The target is a type II toxin-antitoxin system RelE/ParE family toxin from Bacteroidota.

Target sequence: MKREIRLSKRAMQKLDSLLVYLEEEWSTKVKYEFVQKLDKSLKQIQKLPDSFPESEKIRGLRKCVVTKQTTVFYRYSEATIDVVTIFDNRKNPKSLKKETKE

Starting minibinder sequence: MARRRRRLSRREIRERYGDDPSHDLRLLLVYQEVRSRLADNPDLARAVEEVYEEAYARFQRLQADEDADEAAIRELLDAYLDRMVALLDADEDE

Here is the predicted structure of the unmutated complex.
Amino acid sequence: MKREIRLSKRAMQKLDSLLVYLEEEWSTKVKYEFVQKLDKSLKQIQKLPDSFPESEKIRGLRKCVVTKQTTVFYRYSEATIDVVTIFDNRKNPKSLKKETKE
Amino acid sequence: MARRRRRLSRREIRERYGDDPSHDLRLLLVYQEVRSRLADNPDLARAVEEVYEEAYARFQRLQADEDADEAAIRELLDAYLDRMVALLDADEDE
């Protein structure tokens, strides 16, 4: 039986923000190319969830590098693949250049 | 200039955003496209959020079922697409 892929509500919102960023700052084509890579990575996780390394920083999570800039963090059970969060360093670092941290 | 992108077929959406097994991605991508087009209409923007949240809640319930039925998920996605297209149509009526 194939494990169901679930993105948490938080992961979905982070992905939403990333896709908006890619489309606005780059192009619709770049967004689609990323979606294709993400979909392929999720299928790989579904197929062999043990094949990706455990995160050293977040115990209990595994990580899958989707692109040089984007990593998916997930855990899994017999029934599900739970994507807990998504990190992308390509997202505008100027918002991280915050003197105010907001 | 005519804005006819709202009349994307389900086949075109499927080709653009994928199909199996990335149902979560498909839900999100359709939501994102419709939301961006309706951002300037507060009532429709709210409706988009409600349609998405309802569909996602139902999707999560189906996923939690150990005997998850792919046909039920596809039916949910089809209904979701229909509702989103209807919101786009409502905006075109100005």
């Amino acid at each position: 039986m194939k494990r169901e892929i679930r993105l948490s509500k938080r992961a979905m919102q982070k992905l939403d923000s990333l896709l908006v960023y890619l489309e606005e700052e780059w192009s619709t084509k770049v967004k689609y190319e990323f979606v294709q890579k993400l979909d392929k990575s999720l299928k790989q996780i579904q197929k062999l969830p043990d094949s990706f390394p455990e995160s050293e920083k977040i115990r209990g999570l595994r990580k899958c590098v989707v692109t040089k800039q984007t990593t998916v963090f997930y855990r899994y059970s017999e029934a599900t693949i739970d994507v807990v969060t998504i990190f992308d360093n390509r997202k505008n670092p100027k918002s991280l250049k915050k003197e105010t941290k907001e | 200039m005519a804005r006819r992108r709202r009349r994307l077929s389900r086949r075109e959406i499927r080709e653009r955003y994928g199909d199996d097994p990335s149902h979560d991605l498909r839900l999100l991508l359709v939501y994102q496209e419709v939301r961006s087009r309706l951002a300037d209409n507060p009532d429709l923007a709210r409706a988009v959020e409600e349609v998405y949240e309802e569909a996602y809640a139902r999707f999560q319930r189906l996923q939690a079922d150990e005997d998850a039925d792919e046909a039920a998920i596809r039916e949910l996605l089809d209904a979701y697409l229909d509702r989103m297209v209807a919101l786009l149509d409502a905006d075109e009526d100005e």

Every statement about binding comes from a prediction of the interface, so structures and outcomes alike are computed rather than measured.

The first variant, binder p.Leu28Ala/p.Ala68Ile, is predicted to bind much more weakly than the starting design, which serves as the reference until a variant improves on it. Leu28, in binder helix 2, rests against target Met12, Leu15 and Asp16, whereas binder loop residue Ala68 has no consistent contact. The variant cannot be placed reliably on the target. Shortening the leucine plausibly removes hydrophobic packing, although the effects of the two mutations are not separated.

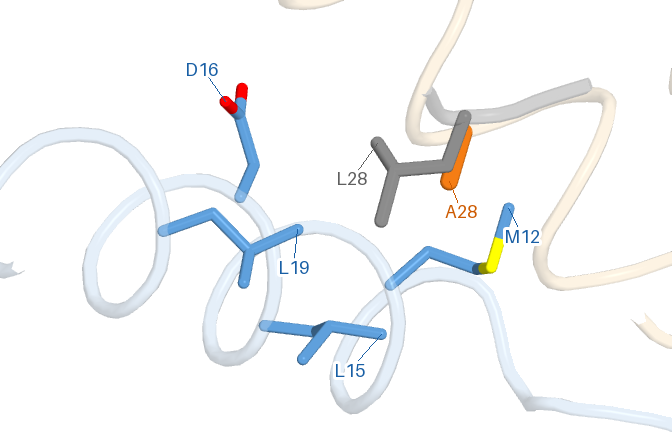
Binder p.Leu28Ala overlaid on the reference pose near target Met12, Leu15, Asp16 and Leu19, with the old side chain gray, the new one orange and target residues blue. The close-ups each come from a single predicted structure, whose polar contacts are dashed; the description keeps to bonds found in a majority of the models.

With p.Leu28His alone, predicted binding is reduced. The model gives no dependable arrangement of the complex, so the histidine's contacts are unknown. Its polar ring is probably a poorer partner than leucine for the nonpolar side chains of target Met12 and Leu15.

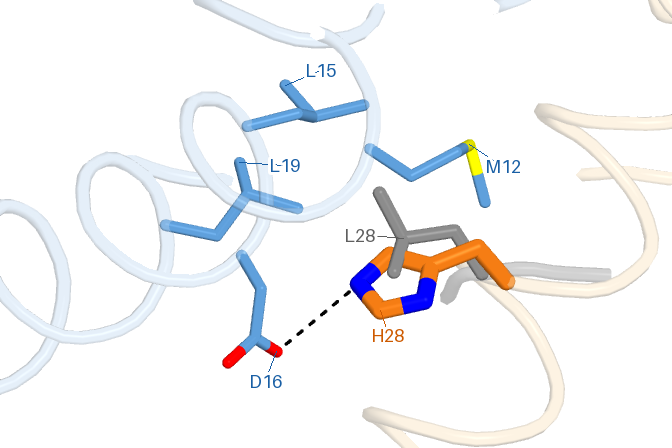
Binder p.Leu28His beside target Met12, Leu15, Asp16 and Leu19.

The p.Leu28Phe variant is predicted to bind more tightly and becomes the reference. The phenylalanine lies against target Leu15 and Asp16, and a large nonpolar ring may fill this patch better than leucine. The binder loop before helix 2 also engages: Pro21 meets target Ile5, and binder Ser22 hydrogen-bonds to that residue's backbone. In exchange, binder Gln32 loses its hydrogen bonds to target Asp16, binder Leu25 loses contact with target Asp39, and binder Asp20 comes close to that same acidic residue.

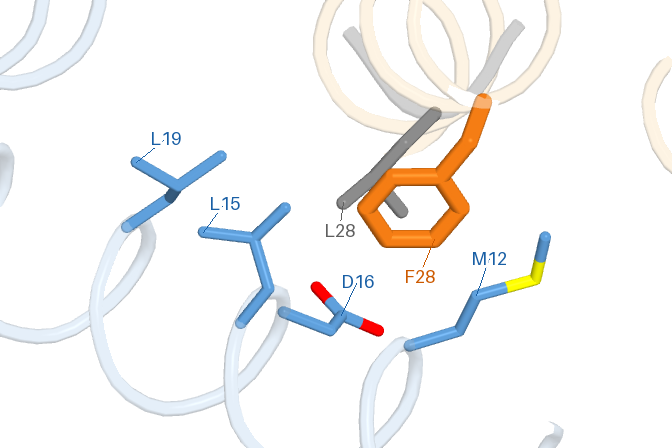
Binder p.Leu28Phe beside target Met12, Leu15, Asp16 and Leu19.

Predicted binding is greatly reduced by p.Asp24Pro, early in binder helix 2. In the reference, binder Asp24 sits near the like charge of target Glu4, so removing the acid could seem helpful, yet no reliable complex emerges with proline. Proline restricts the backbone and has no side-chain group for hydrogen bonding, which may suit the neighbouring target strand poorly.

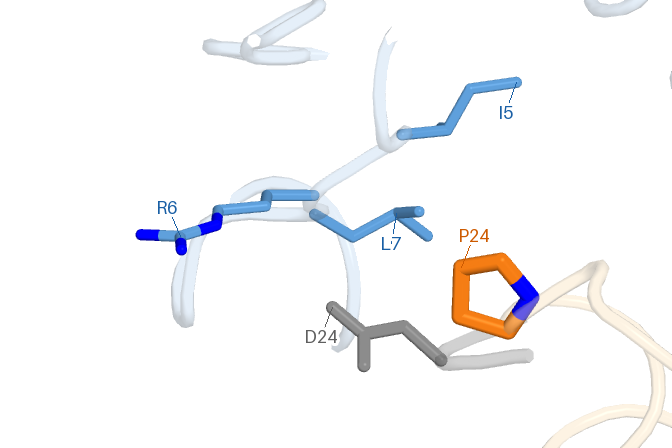
Binder p.Asp24Pro next to target Ile5, Arg6 and Leu7.

Further along binder helix 2, p.Arg35Lys reduces predicted binding. The arginine forms a salt bridge with target Asp16, which the lysine only grazes. The binder also shifts: its Pro21 and Ser22 lose their contacts with target Ile5 and its Leu25 leaves target Leu7, while its Gln63 meets target Glu4. Positive charge alone appears insufficient here, perhaps because the bridge needs the reach and broad hydrogen-bonding group of arginine.

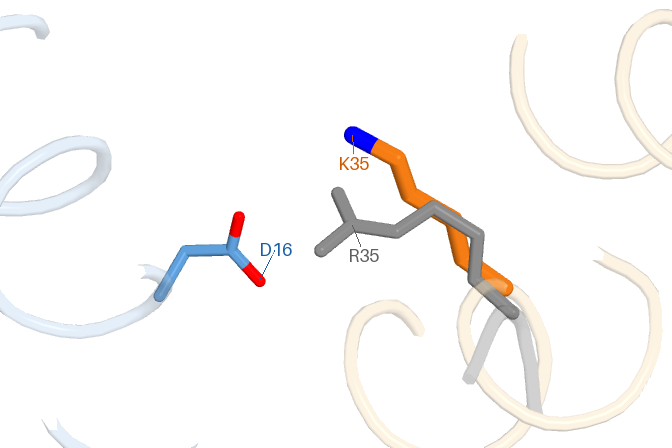
Binder p.Arg35Lys with target Asp16.

The loop mutations p.Arg6Gly/p.Asp20Ser improve predicted binding, and both join Phe28 in the reference. Binder position 6 has no lasting contact with the target as either residue. At binder position 20, an aspartate close to target Asp39 gives way to a neutral serine that just brushes it. Relief of charge repulsion is a likely explanation, but neither mutation is tested alone.

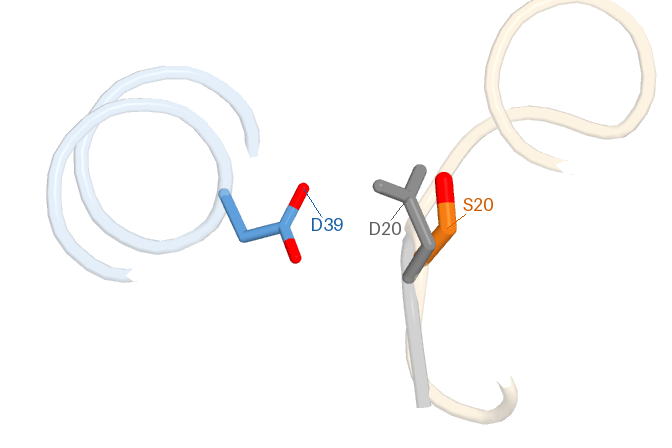
Binder p.Asp20Ser with target Asp39.

The p.Pro21Glu/p.Asp24Asn variant is predicted to bind far more weakly. Binder Pro21 nestles among target Ile5, Asp39, Leu42 and Lys43; glutamate keeps only Lys43 of these and adds a salt bridge to target Lys2. Binder Asp24, which in this reference hydrogen-bonds to the backbone of target Leu7 and touches target Met12, becomes an asparagine bonded to target Glu4 and the Ile5 backbone. Binder Leu25 also loses target Leu7. The new polar contacts, including one from binder Ser20 to target Asp39, apparently cannot make up for the original fit.

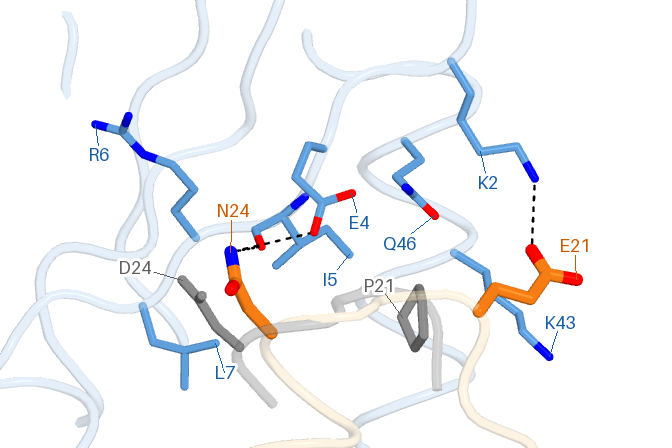
Binder p.Pro21Glu/p.Asp24Asn among target Lys2, Glu4, Ile5, Arg6, Leu7, Lys43 and Gln46.

For p.Asp24Met/p.Leu29Val, both in binder helix 2, predicted binding is sharply reduced. The methionine still touches target Met12 but cannot supply the aspartate's hydrogen bond to the target Leu7 backbone. The valine keeps the leucine's contact with target Val35, and binder Tyr17 gains one with target Tyr32. The missing hydrogen bond and valine's lower preference for helices could each contribute.

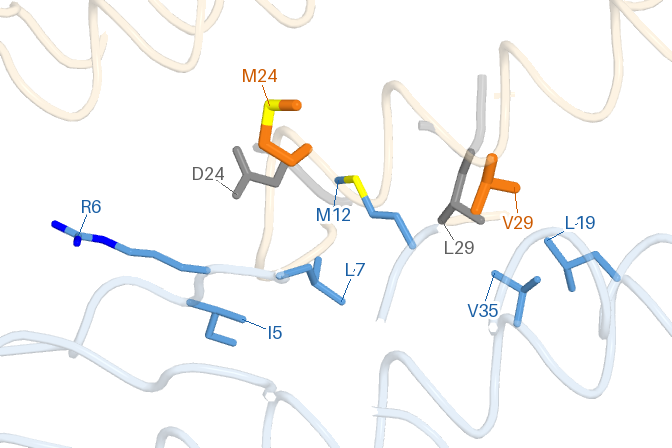
Binder p.Asp24Met/p.Leu29Val near target Ile5, Arg6, Leu7, Met12, Leu19 and Val35.

A binder carrying p.Leu25Lys is predicted to bind much more weakly. In the reference, this helix 2 leucine sits against target Leu7 and Leu38; with lysine, the model finds no convincing placement. Burying a charged group among those leucines is probably costly, even with the acidic target Asp39 nearby.

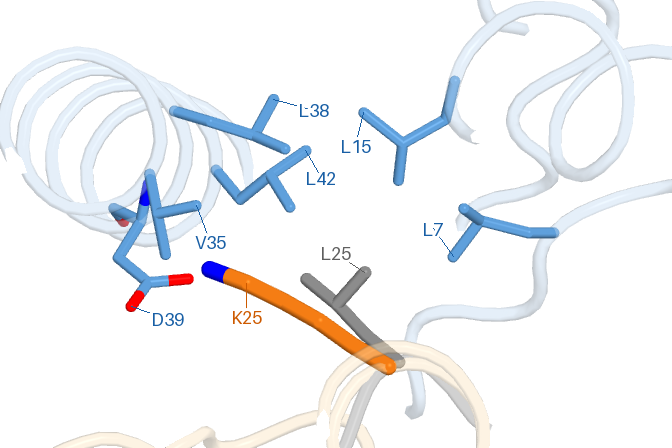
Binder p.Leu25Lys overlaid on the reference pose, with target Leu7, Leu15, Val35, Leu38, Asp39 and Leu42.

Predicted binding is reduced with p.Arg5Glu/p.Glu33Leu. Binder loop residue Arg5 forms a salt bridge with target Glu23, whereas glutamate there finds no stable partner. In binder helix 2, Glu33 pairs with target Lys31 and both touches and hydrogen-bonds to target Tyr32; leucine retains only a glancing contact with that lysine. Binder Phe28 gains contact with target Met12, but each mutation removes a charge pair, and either loss might account for the result.

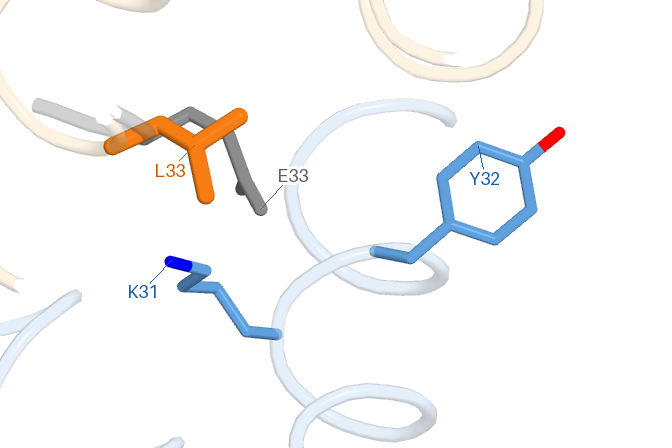
Binder p.Glu33Leu beside target Lys31 and Tyr32.

With p.Arg7Ala/p.Asp24Gln, the binder is predicted to bind more tightly, and both mutations are carried into the reference. Binder loop position 7 makes no persistent contact before or after. Binder Gln24 preserves the hydrogen bond to the target Leu7 backbone and leans on that residue instead of target Met12. Binder Phe28 now reaches target Met12, and binder Gln63 meets target Glu4. A longer, neutral side chain may satisfy the strand without bringing negative charge near it, though a contribution from p.Arg7Ala cannot be excluded.

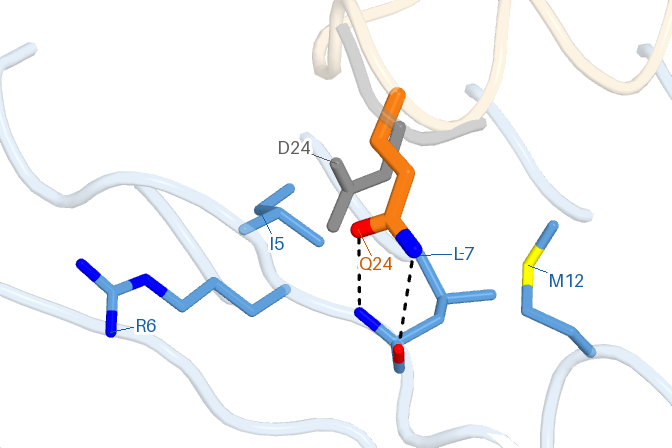
Binder p.Asp24Gln next to target Ile5, Arg6, Leu7 and Met12.

The combination p.Ser22Leu/p.Arg35Gln greatly reduces predicted binding. In the reference, binder loop residue Ser22 touches target Ile5 and hydrogen-bonds to its backbone, while binder Arg35 pairs with target Asp16. The variant has no trustworthy modelled position. Leucine lacks the hydroxyl and glutamine lacks the charge, so the pair presumably removes polar anchors at two separate parts of the interface.

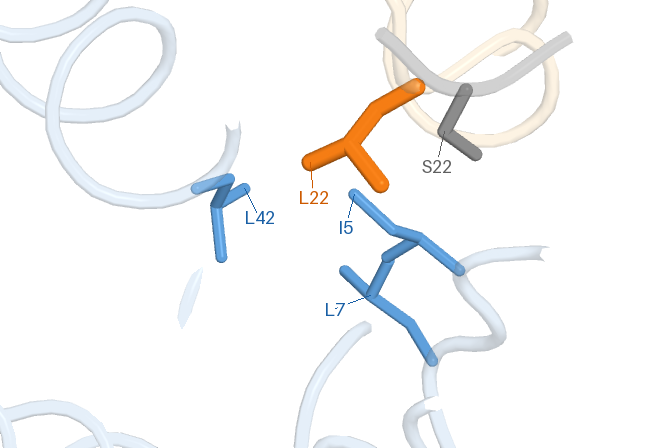
Binder p.Ser22Leu near target Ile5, Leu7 and Leu42.

The helix 2 variant p.Leu25Val/p.Phe28Met is predicted to bind far more weakly. Contacts at the mutated positions do not explain this: the valine keeps target Leu7 and adds target Leu15, and the methionine touches the same residues as the phenylalanine. Binder Gln32 even regains its hydrogen bonds to target Asp16. The cost may lie in the binder loop, where Asp19 loses a salt bridge and a backbone hydrogen bond with target Lys43, and binder Ser22 loses its bond to target Ile5.

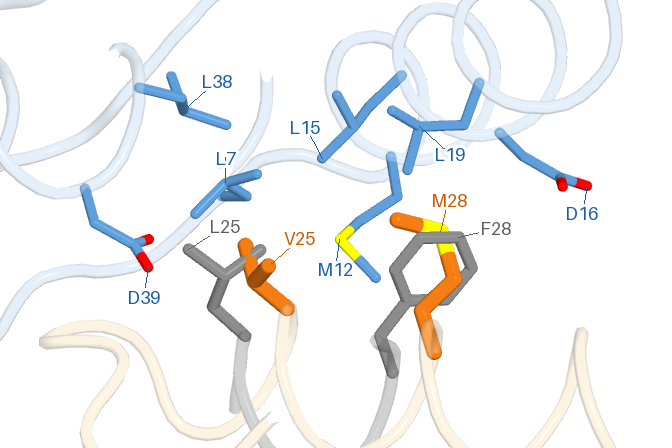
Binder p.Leu25Val/p.Phe28Met among target Leu7, Met12, Leu15, Asp16, Leu19, Leu38 and Asp39.

Predicted binding is much reduced for p.Gln24Pro/p.Phe28Leu. The proline touches target Leu7 without the glutamine's hydrogen bond, and the leucine retains target Leu15 but not Met12 or Asp16. The binder moves on the target, its Leu25 gaining target Leu38 while its Asp19 and Pro21 let go of target Lys43 and Ile5, respectively. Both mutations may contribute, since proline at binder position 24 and leucine at 28 each fare worse in earlier single-residue comparisons.

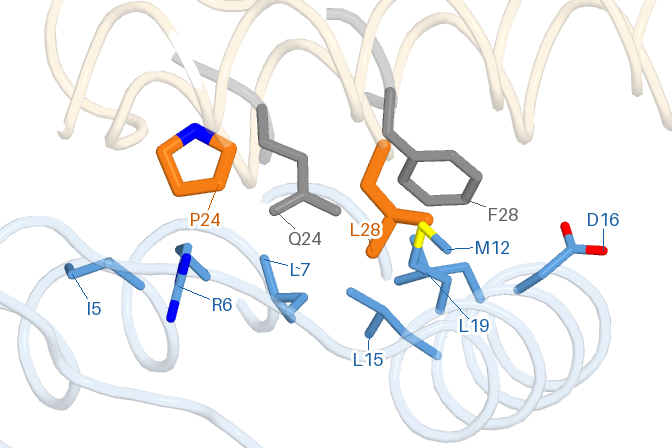
Binder p.Gln24Pro/p.Phe28Leu with target Ile5, Arg6, Leu7, Met12, Leu15, Asp16 and Leu19.

The p.Ser20Pro/p.Phe28Leu variant is predicted to bind much more weakly. Like the serine, the proline only skims target Asp39, while the leucine keeps target Leu15 and Asp16 but misses Met12. Despite some added packing elsewhere, the binder loop loosens: its Asp19 loses the salt bridge to target Lys43, its Pro21 leaves target Asp39, and its Ser22 no longer bonds to target Ile5. A more constrained loop, the loss of the aromatic ring, or both could be responsible.

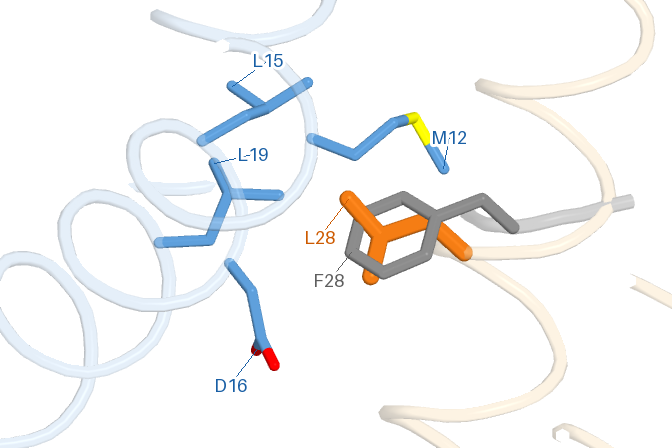
Binder p.Phe28Leu beside target Met12, Leu15, Asp16 and Leu19.

In binder helix 2, p.Leu25Gln/p.Gln32His strongly reduces predicted binding. Binder position 25 trades nonpolar contact with target Leu7 for a hydrogen bond to target Asp39. Binder position 32 keeps target Leu19, adds target Val20, and switches its hydrogen bond from target Lys31 to Asp16. As with lysine, a polar side chain at binder position 25 may be a poor substitute for leucine, though the histidine's share is unknown.

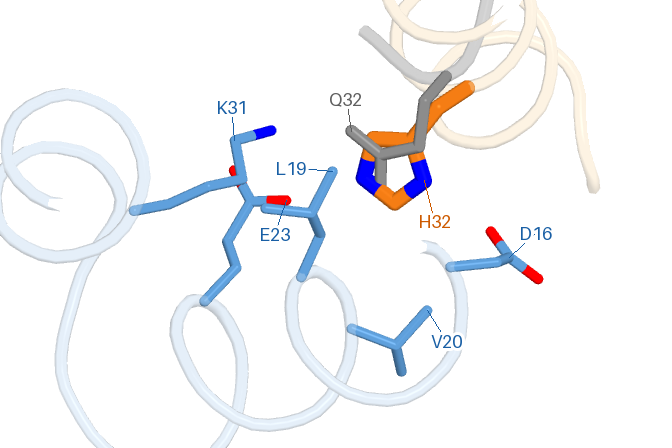
Binder p.Gln32His near target Asp16, Leu19, Val20, Glu23 and Lys31.

With p.Tyr17Lys/p.Gln32Leu, the binder is predicted to bind far more weakly. Tyr17, in binder helix 1, lies against target Val35, and binder Gln32 touches target Leu19 while hydrogen-bonding to target Lys31. The variant's placement is too uncertain to assign new contacts. Lysine would put charge at a nonpolar contact and leucine cannot make the hydrogen bond, so either could be to blame.

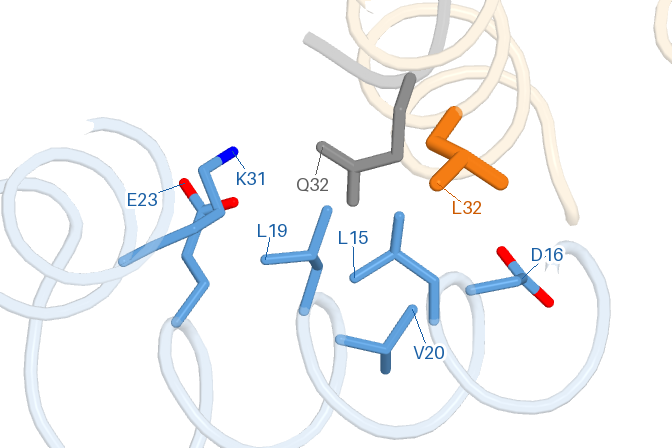
Binder p.Gln32Leu near target Leu15, Asp16, Leu19, Val20, Glu23 and Lys31.

The best design overall is p.Arg6Gly/p.Arg7Ala/p.Asp20Ser/p.Asp24Gln/p.Leu28Phe. It is predicted to bind much more tightly than the starting design, and its interface is modelled with confidence.

Final minibinder sequence: MARRRGALSRREIRERYGDSPSHQLRLFLVYQEVRSRLADNPDLARAVEEVYEEAYARFQRLQADEDADEAAIRELLDAYLDRMVALLDADEDE

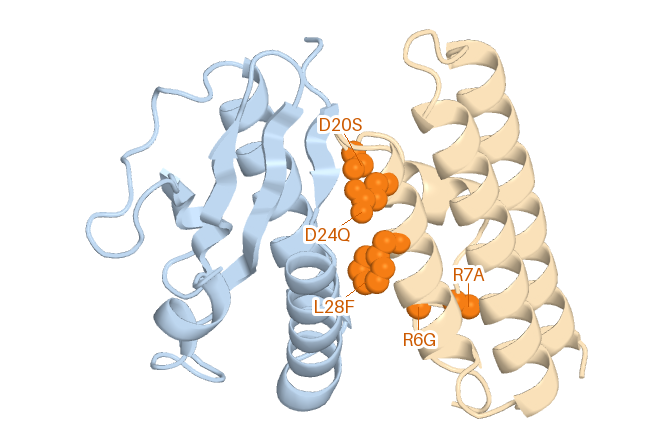
The whole final complex, with the target pale blue, the binder pale orange and side chains that differ from the start as orange spheres.

Against this target, the predictions favor a binder helix with a well-fitted nonpolar face. Phenylalanine at binder position 28, over target Met12, Leu15 and Asp16, is the one improvement isolated by a single mutation. Around it, the best design keeps binder Leu25 against target Leu7, and binder Leu29 and Tyr17 against target Val35. Along the target strand, the favored arrangement has glutamine at binder position 24 bonding to the target Leu7 backbone, and binder Ser22 bonding to the target Ile5 backbone. In the same binder loop, Pro21 supplies compact packing, position 20 is neutral beside target Asp39, and binder Asp19 pairs with target Lys43.

At the edges, the predictions favor matched polar partners: binder Arg35 for target Asp16, binder Gln32 for target Lys31, and binder Glu33 for target Lys31 and Tyr32. Single mutations argue against proline at binder position 24, lysine at 25 or 35, and histidine at 28. Paired mutations, with less certainty about each position, argue against shrinking the nonpolar side chains, placing an acid beside target Asp39, and giving up existing packing or backbone hydrogen bonds in exchange for new polar contacts.